# Side-chain substitutions in a minibinder against a PepSY domain-containing protein

The target was a PepSY domain-containing protein from Burkholderiales.

Target sequence: MVLLLAGPLFLVPAVHAAQTAKAAITQAAPAAAKWQPDAQLTHVSTLRGQADGRAPSWLCTYYSPKAKKSAIVTVRDGGMVEVDADVRNTSVDAIGGDFVDSDQAVAAAAKAGLTFAKAAKDLGFGLVVGGQATGKPQLYWSVMVSGAKGMSGVTLNGKDAAFVKRDDIKY

Starting binder sequence: MSEKYEELKEEVLELIKKKYPDAEKEVKDMLKALEKKKGKKSERAVERFVHNVQQALANGYDPSEALEIIIKIYGLINLFFYE

A model of the two together, with the target as the first chain:
């Protein structure tokens, strides 16, 4: 007879200090559905992006067409999930299920010439449908890096990571 | 506020006024709200601000054309919180 001992007795998800965007979205989805059953993901972002495309925190905005309201679901390390329903409707176009994850996005940005340290922990990542006013809506990843004397960023097609644009500024 | 911050802020708001006029008031109001929190150093407020600006620019505009503005907004955050 073997007694199973030690550790957590439940299926506790491995607490990971940092996750990719899709992993964070998976954690956000139950809270979004509890807030509104018809909630649709419309935007994902972080300011704490790492060189491997992971981040310890993600903001995931959902829109409910029935309620005509949005909520931000914040996912942080340690399994923290928080809902803030006091959000203006700023984007209502749903992110479909067909997009590259943030690890592929940051790798594509690096291939496009964006330079950052291996140990970077303050990259900006953003995934959103844009260009509705132009009549050509498209899903985009943005990857941004702060340097000592300025900022650089790359915009990619969100579905296949194809390069769209690079911009740089100096302070 | 530093001189670099105020110069970049003026540049950002002028660019928004020219290219994304429908977003100008919203971005101004959000920036004013963020500036009132300088002494409190709220990472959540900064994350929320950048998130909301990205949405405001994307909802009515092409994000590939808005990248310059978004990068400048990141620059404001760096100057605001790290000077």
């Amino acid at each position: 007879m073997v007694l199973l001992l030690a550790g957590p007795l439940f299926l506790v998800p491995a607490v990971h200090a940092a996750q990719t965007a899709k992993a964070a979205i998976t954690q956000a989805a139950p809270a979004a559905a509890k807030w509104q059953p018809d909630a649709q993901l419309t935007h994902v972002s972080t300011l704490r992006g790492q060189a491997d495309g992971r981040a310890p925190s993600w903001l995931c905005t959902y829109y409910s067409p029935k309620a005509k309201k949005s909520a931000i679901v914040t996912v942080r390390d340690g399994g923290m999930v928080e809902v803030d329903a006091d959000v203006r409707n700023t984007s209502v176009d749903a992110i479909g299920g067909d997009f590259v994850d943030s690890d592929q996005a940051v790798a594509a940005a690096a291939k496009a010439g964006l330079t950052f340290a291996k140990a970077a922990k303050d990259l900006g990542f953003g995934l959103v449908v844009g260009g509705q006013a132009t009549g050509k809506p498209q899903l985009y990843w943005s990857v941004m890096v702060s340097g000592a004397k300025g900022m650089s960023g790359v915009t990619l097609n969100g579905k296949d990571a194809a390069f769209v644009k690079r911009d740089d500024i100096k302070y | 506020m530093s001189e670099k911050y105020e110069e970049l802020k003026e540049e950002v708001l002028e660019l928004i006024k020219k290219k994304y006029p429908d977003a100008e008031k919203e971005v101004k109001d959000m920036l004013k709200a963020l500036e009132k929190k300088k002494g409190k150093k709220s990472e959540r407020a900064v994350e929320r601000f950048v998130h909301n600006v990205q949405q405001a620019l994307a909802n009515g505009y092409d994000p590939s054309e808005a990248l310059e503005i978004i990068i400048k907004i990141y620059g404001l955050i760096n100057l605001f919180f790290y000077e």

All structures and binding outcomes described here came from computed predictions of the interface, not from measurement.

1. The first round combined E26→I, D62→T and N78→I, and was predicted to be strongly deleterious. Binder N78 had hydrogen-bonded to target S146 and Y171, which an isoleucine side chain cannot do, while the other two residues had only grazed the target. The variant could not be placed reliably, so the cause remained uncertain. The starting design was kept.

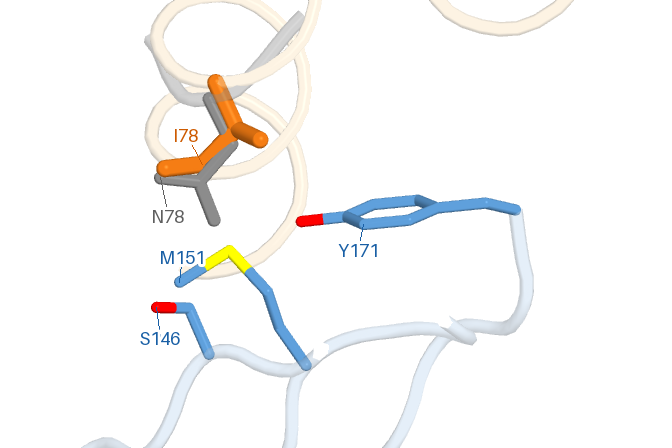
N78→I near target S146, M151 and Y171, with the old side chain gray, the new one orange and target residues blue. Each close-up shows one of several predicted models, with close polar atoms joined by dashes; the text counts only contacts that most of the models share.

2. With E47→F and E65→I, predicted binding was reduced, and neither was retained. The phenylalanine lay against target L47, L59 and T74 but gave up the glutamate's hydrogen bond to target S57. Binder position 65 lost only a marginal contact. Added nonpolar surface may have been a poor exchange for the polar bond.

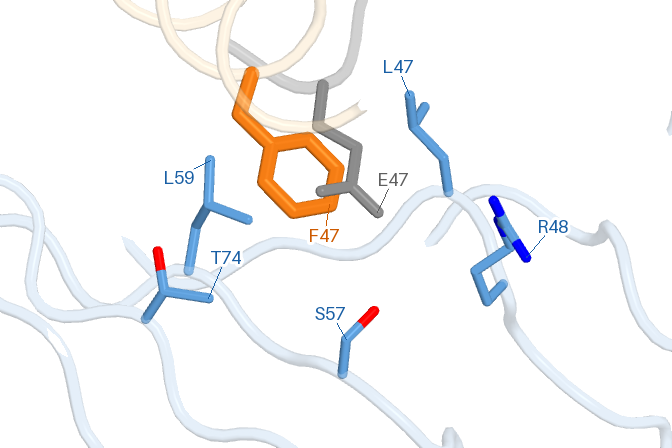
E47→F among target L47, S57, L59 and T74.

3. Together, Q55→E and G60→K were expected to enhance affinity, giving a new best design so far. In binder helix 3, E55 gave up the glutamine's hydrogen bonds to target H43 and T61, kept one to target T90, and formed a salt bridge with target R88. Binder K60 merely brushed target A133, so the charge pairing was a plausible explanation, although neither substitution was tested alone.

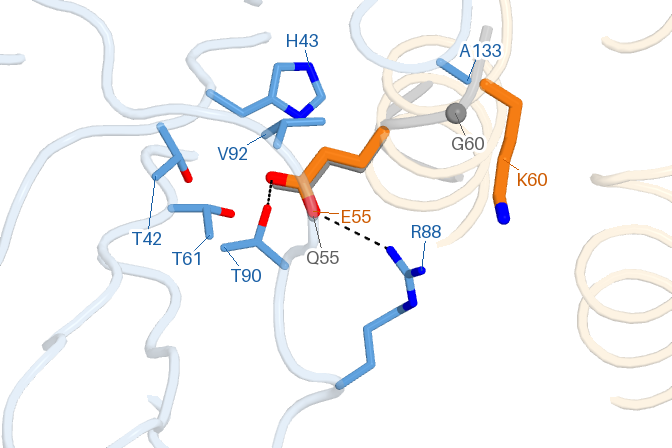
Q55→E and G60→K with target H43, T61, R88, T90 and A133.

4. The pair E43→D and I71→K made the design far less likely to bind, by the model, and was discarded. The shorter aspartate lost the salt bridge to target R48. In binder helix 4, the lysine reached target M144 and M151 but lost the isoleucine's contacts with target D167, D168 and I169, and the binder shifted. Placing a charge against methionines may have been costly.

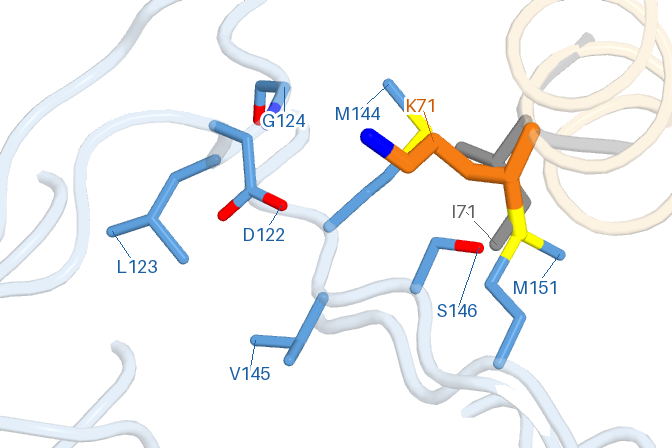
I71→K near target M144 and M151, with the old binder laid onto the new pose.

5. Substituting Y61→G and P63→R was expected to hurt greatly, so the round 3 design stood. Binder Y61 had shared a backbone hydrogen bond with target G131, and binder P63 had rested on target G130 and Y140. These contacts disappeared as the arginine turned to target H43, V92 and V128. Adding glycine while removing proline probably loosened the loop between the binding helices.

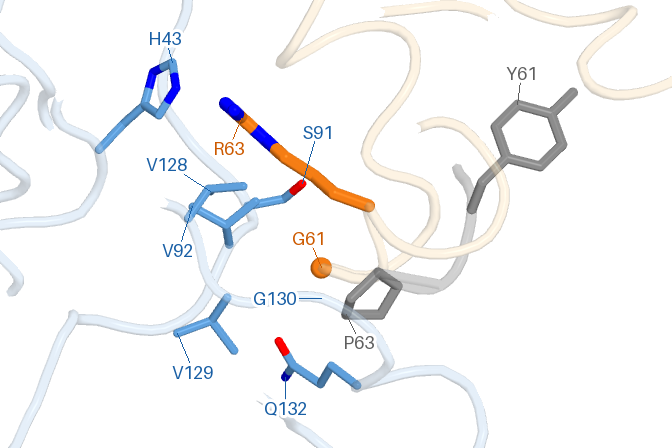
P63→R and Y61→G near target H43, V92, V128 and G130, with the old binder laid onto the new pose.

6. Next came E26→R, Q54→A and E55→D, which were predicted to be deleterious and were set aside. Reversing the charge at binder position 26 removed a salt bridge to target R88, and the alanine lost the glutamine's hydrogen bond to target H43. The aspartate bonded to target S91 instead of R88 and T90. Any of these changes could have contributed.

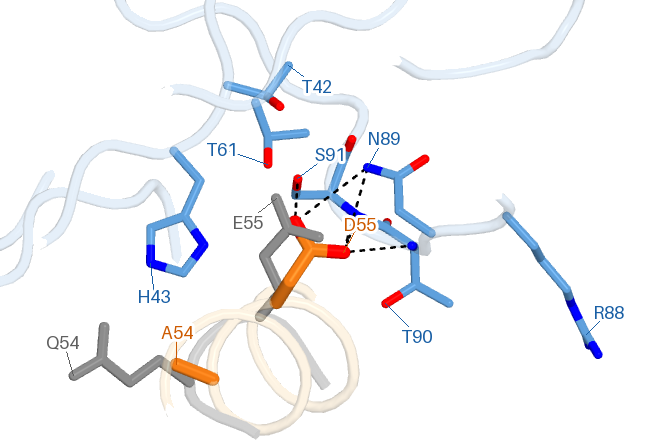
E55→D and Q54→A with target H43, R88, T90 and S91.

7. After E47→N and Y61→R, predicted binding was sharply reduced, and both were dropped. The neutral asparagine still touched target L59 but lost the salt bridge to target R76 and the hydrogen bond to target S57. The binder loop's backbone bond to target G131 also vanished, and the binder moved, suggesting that two separate anchors had weakened.

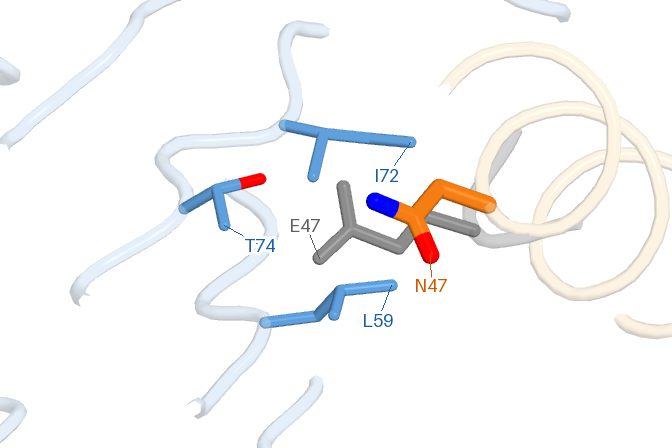
E47→N near target L59, I72 and T74, with the old binder laid onto the new pose.

8. P63→T with I71→L was expected to reduce affinity substantially, leaving the best design so far unchanged. The threonine kept contact with target Y140 but not G130. The leucine stayed on target M144 but traded target D168 and I169 for M151, S152 and G153. Binder E47 and H51 also lost hydrogen bonds, so modest changes of shape may have disturbed the fit farther away.

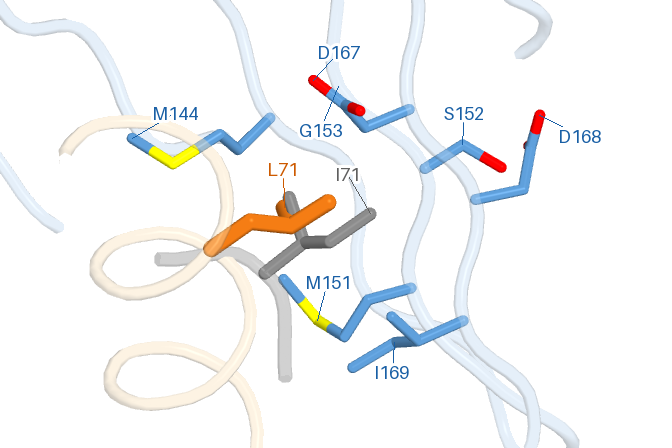
I71→L among target M144, M151, G153, D167 and I169.

9. The model rated a design bearing E68→D and N78→V much less likely to bind, and it was not kept. Either acid at binder position 68 only skimmed target D167. The valine sat against target S146 without the asparagine's hydrogen bond, which suggested, as in round 1, that this site suited a polar side chain.

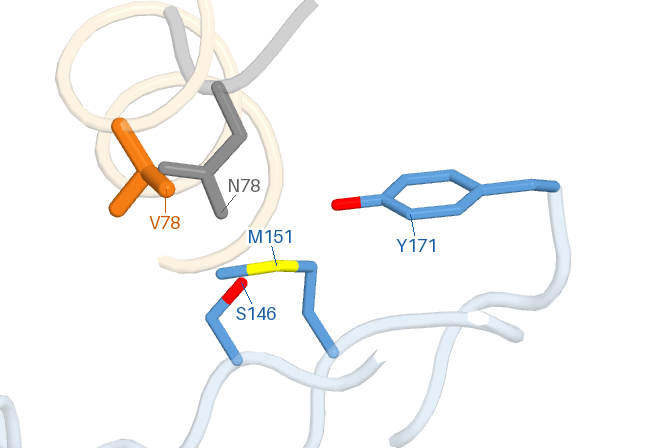
N78→V beside target S146, M151 and Y171.

10. Introducing E55→R and K60→A was expected to hurt, and the round 3 design again remained. The arginine bonded to the backbone of target R88 but forfeited the salt bridge to that residue and the hydrogen bond to target T90. Binder position 60 stayed peripheral. A positive charge beside a target arginine was probably unfavorable.

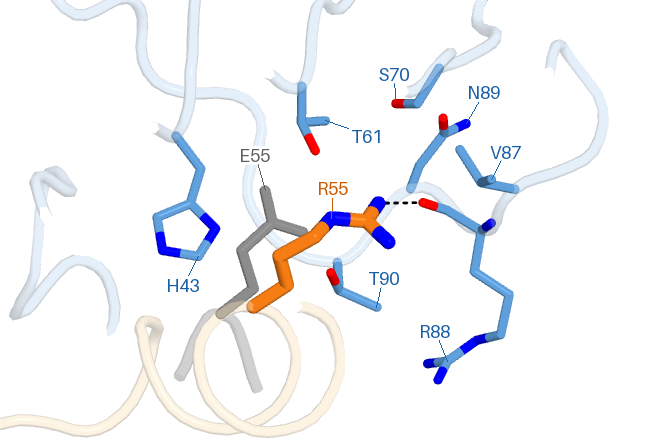
E55→R with target H43, T61, R88 and T90.

11. The combination K37→R, R44→K and Y74→H was predicted to be beneficial and became the best design so far. Binder position 37 made no lasting target contact, and K44 preserved the salt bridge to target E82 without the arginine's close approach to the like-charged target R76. The histidine covered less nonpolar surface than the tyrosine, but stayed on target M144 and hydrogen-bonded to target S146. Reduced repulsion, the new bond or both may have helped.

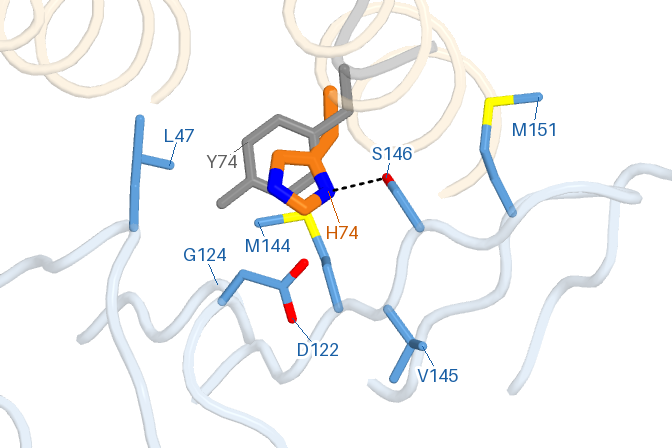
Y74→H among target L47, M144, S146 and M151.

12. With E55→D and F81→L, predicted binding was improved, and both were carried forward. The aspartate left target H43, kept a hydrogen bond to target T90 and added one to the backbone of target S91. The leucine only grazed target R48. Neither could be credited alone, but the result hinted that the aspartate's companions had caused the decline in round 6.

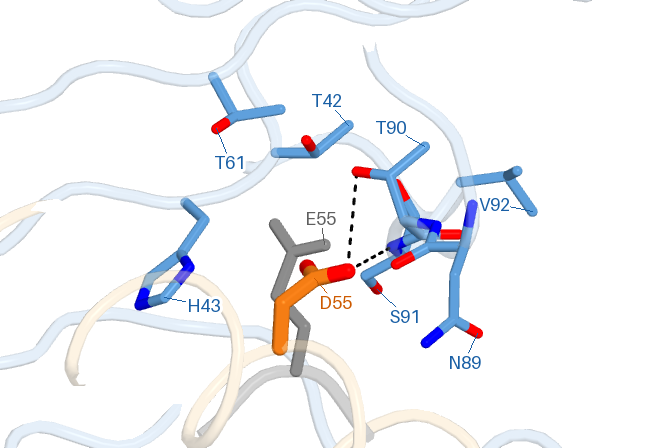
E55→D with target H43, T90, S91 and V92.

13. Pairing Q54→F with N78→V was predicted to be highly deleterious, so the round 12 design was retained. The phenylalanine lay against target H43 without the glutamine's hydrogen bond. Binder N78 by now made only glancing contact, as did the valine, so the contacts explained little there. Still, every round that made position 78 nonpolar had fared badly.

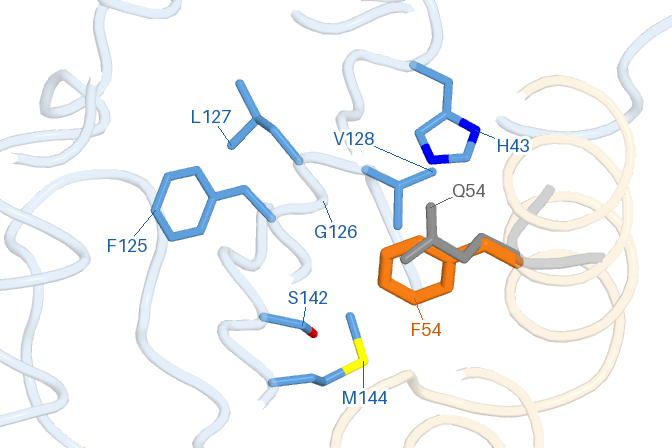
Q54→F near target H43, V128 and M144.

14. The substitutions L67→I and I71→T were expected to reduce affinity markedly and were rejected. The new isoleucine no longer reached target R166 and D167, and the smaller, polar threonine lost target M144 and D167. Binder helix 4 probably fitted less snugly against the target's strands, while binder E43 and E47 lost their bonds to target R48 and S57.

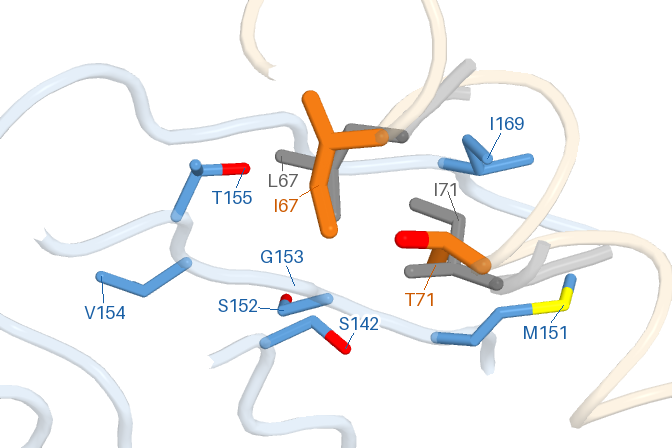
L67→I and I71→T against target M151, S152, G153, V154 and I169.

15. For P63→Y and S64→Y, predicted binding was greatly reduced, and neither was adopted. Binder Y63 gained a hydrogen bond to target S142 but left target G130, while binder Y64 kept the backbone bond to target K165. Nearby, binder L67 lost target G153 and V154, suggesting that the bulky rings had displaced the start of helix 4.

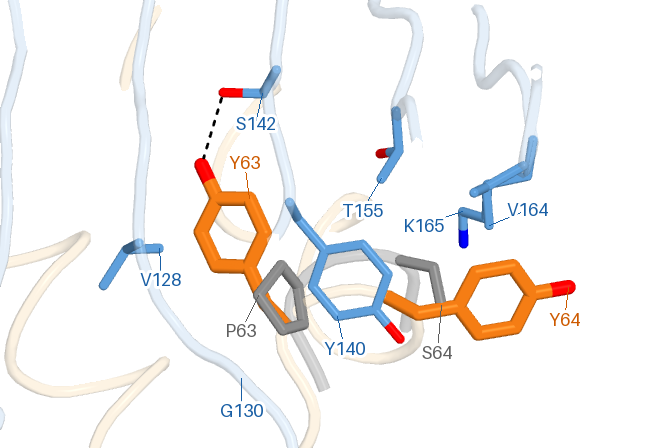
P63→Y and S64→Y with target G130, Y140, S142 and K165.

The best design overall came from round 12 and carried K37→R, R44→K, Q55→D, G60→K, Y74→H and F81→L. Its predicted binding was greatly improved over the start, and its interface was modelled with confidence.

Final binder sequence: MSEKYEELKEEVLELIKKKYPDAEKEVKDMLKALEKRKGKKSEKAVERFVHNVQDALANKYDPSEALEIIIKIHGLINLFLYE

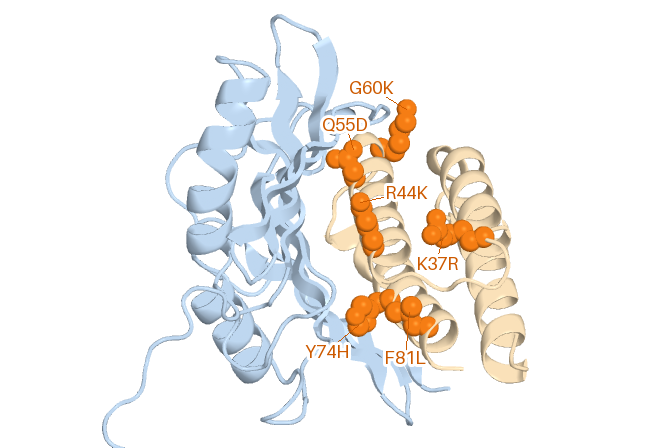
The final complex, with the target pale blue, the binder pale orange and side chains that differ from the start as orange spheres.

Because substitutions always came in groups, the preferences at single positions remained inferences. On binder helix 3, the predictions favored complementary charges: E43 opposite target R48, K44 opposite target E82, E47 opposite target R76, and the unvaried R48 opposite target D84. They also favored hydrogen bonding, with binder Q54 and the unvaried H51 engaging target H43, and an acid at binder position 55 beside target T90.

In the binder's loop and helix 4, the predictions favored close fit: compact P63 and S64, nonpolar L67 and I71 against the strands bearing target M144, G153 and I169, and a histidine at position 74 able to bond to target S146. The binder changes to avoid, by the model, were loss of glutamate at 43 or 47, nonpolar residues at 54 or 78, a positive charge at 55, a looser or bulkier loop, and replacement of I71, even by leucine.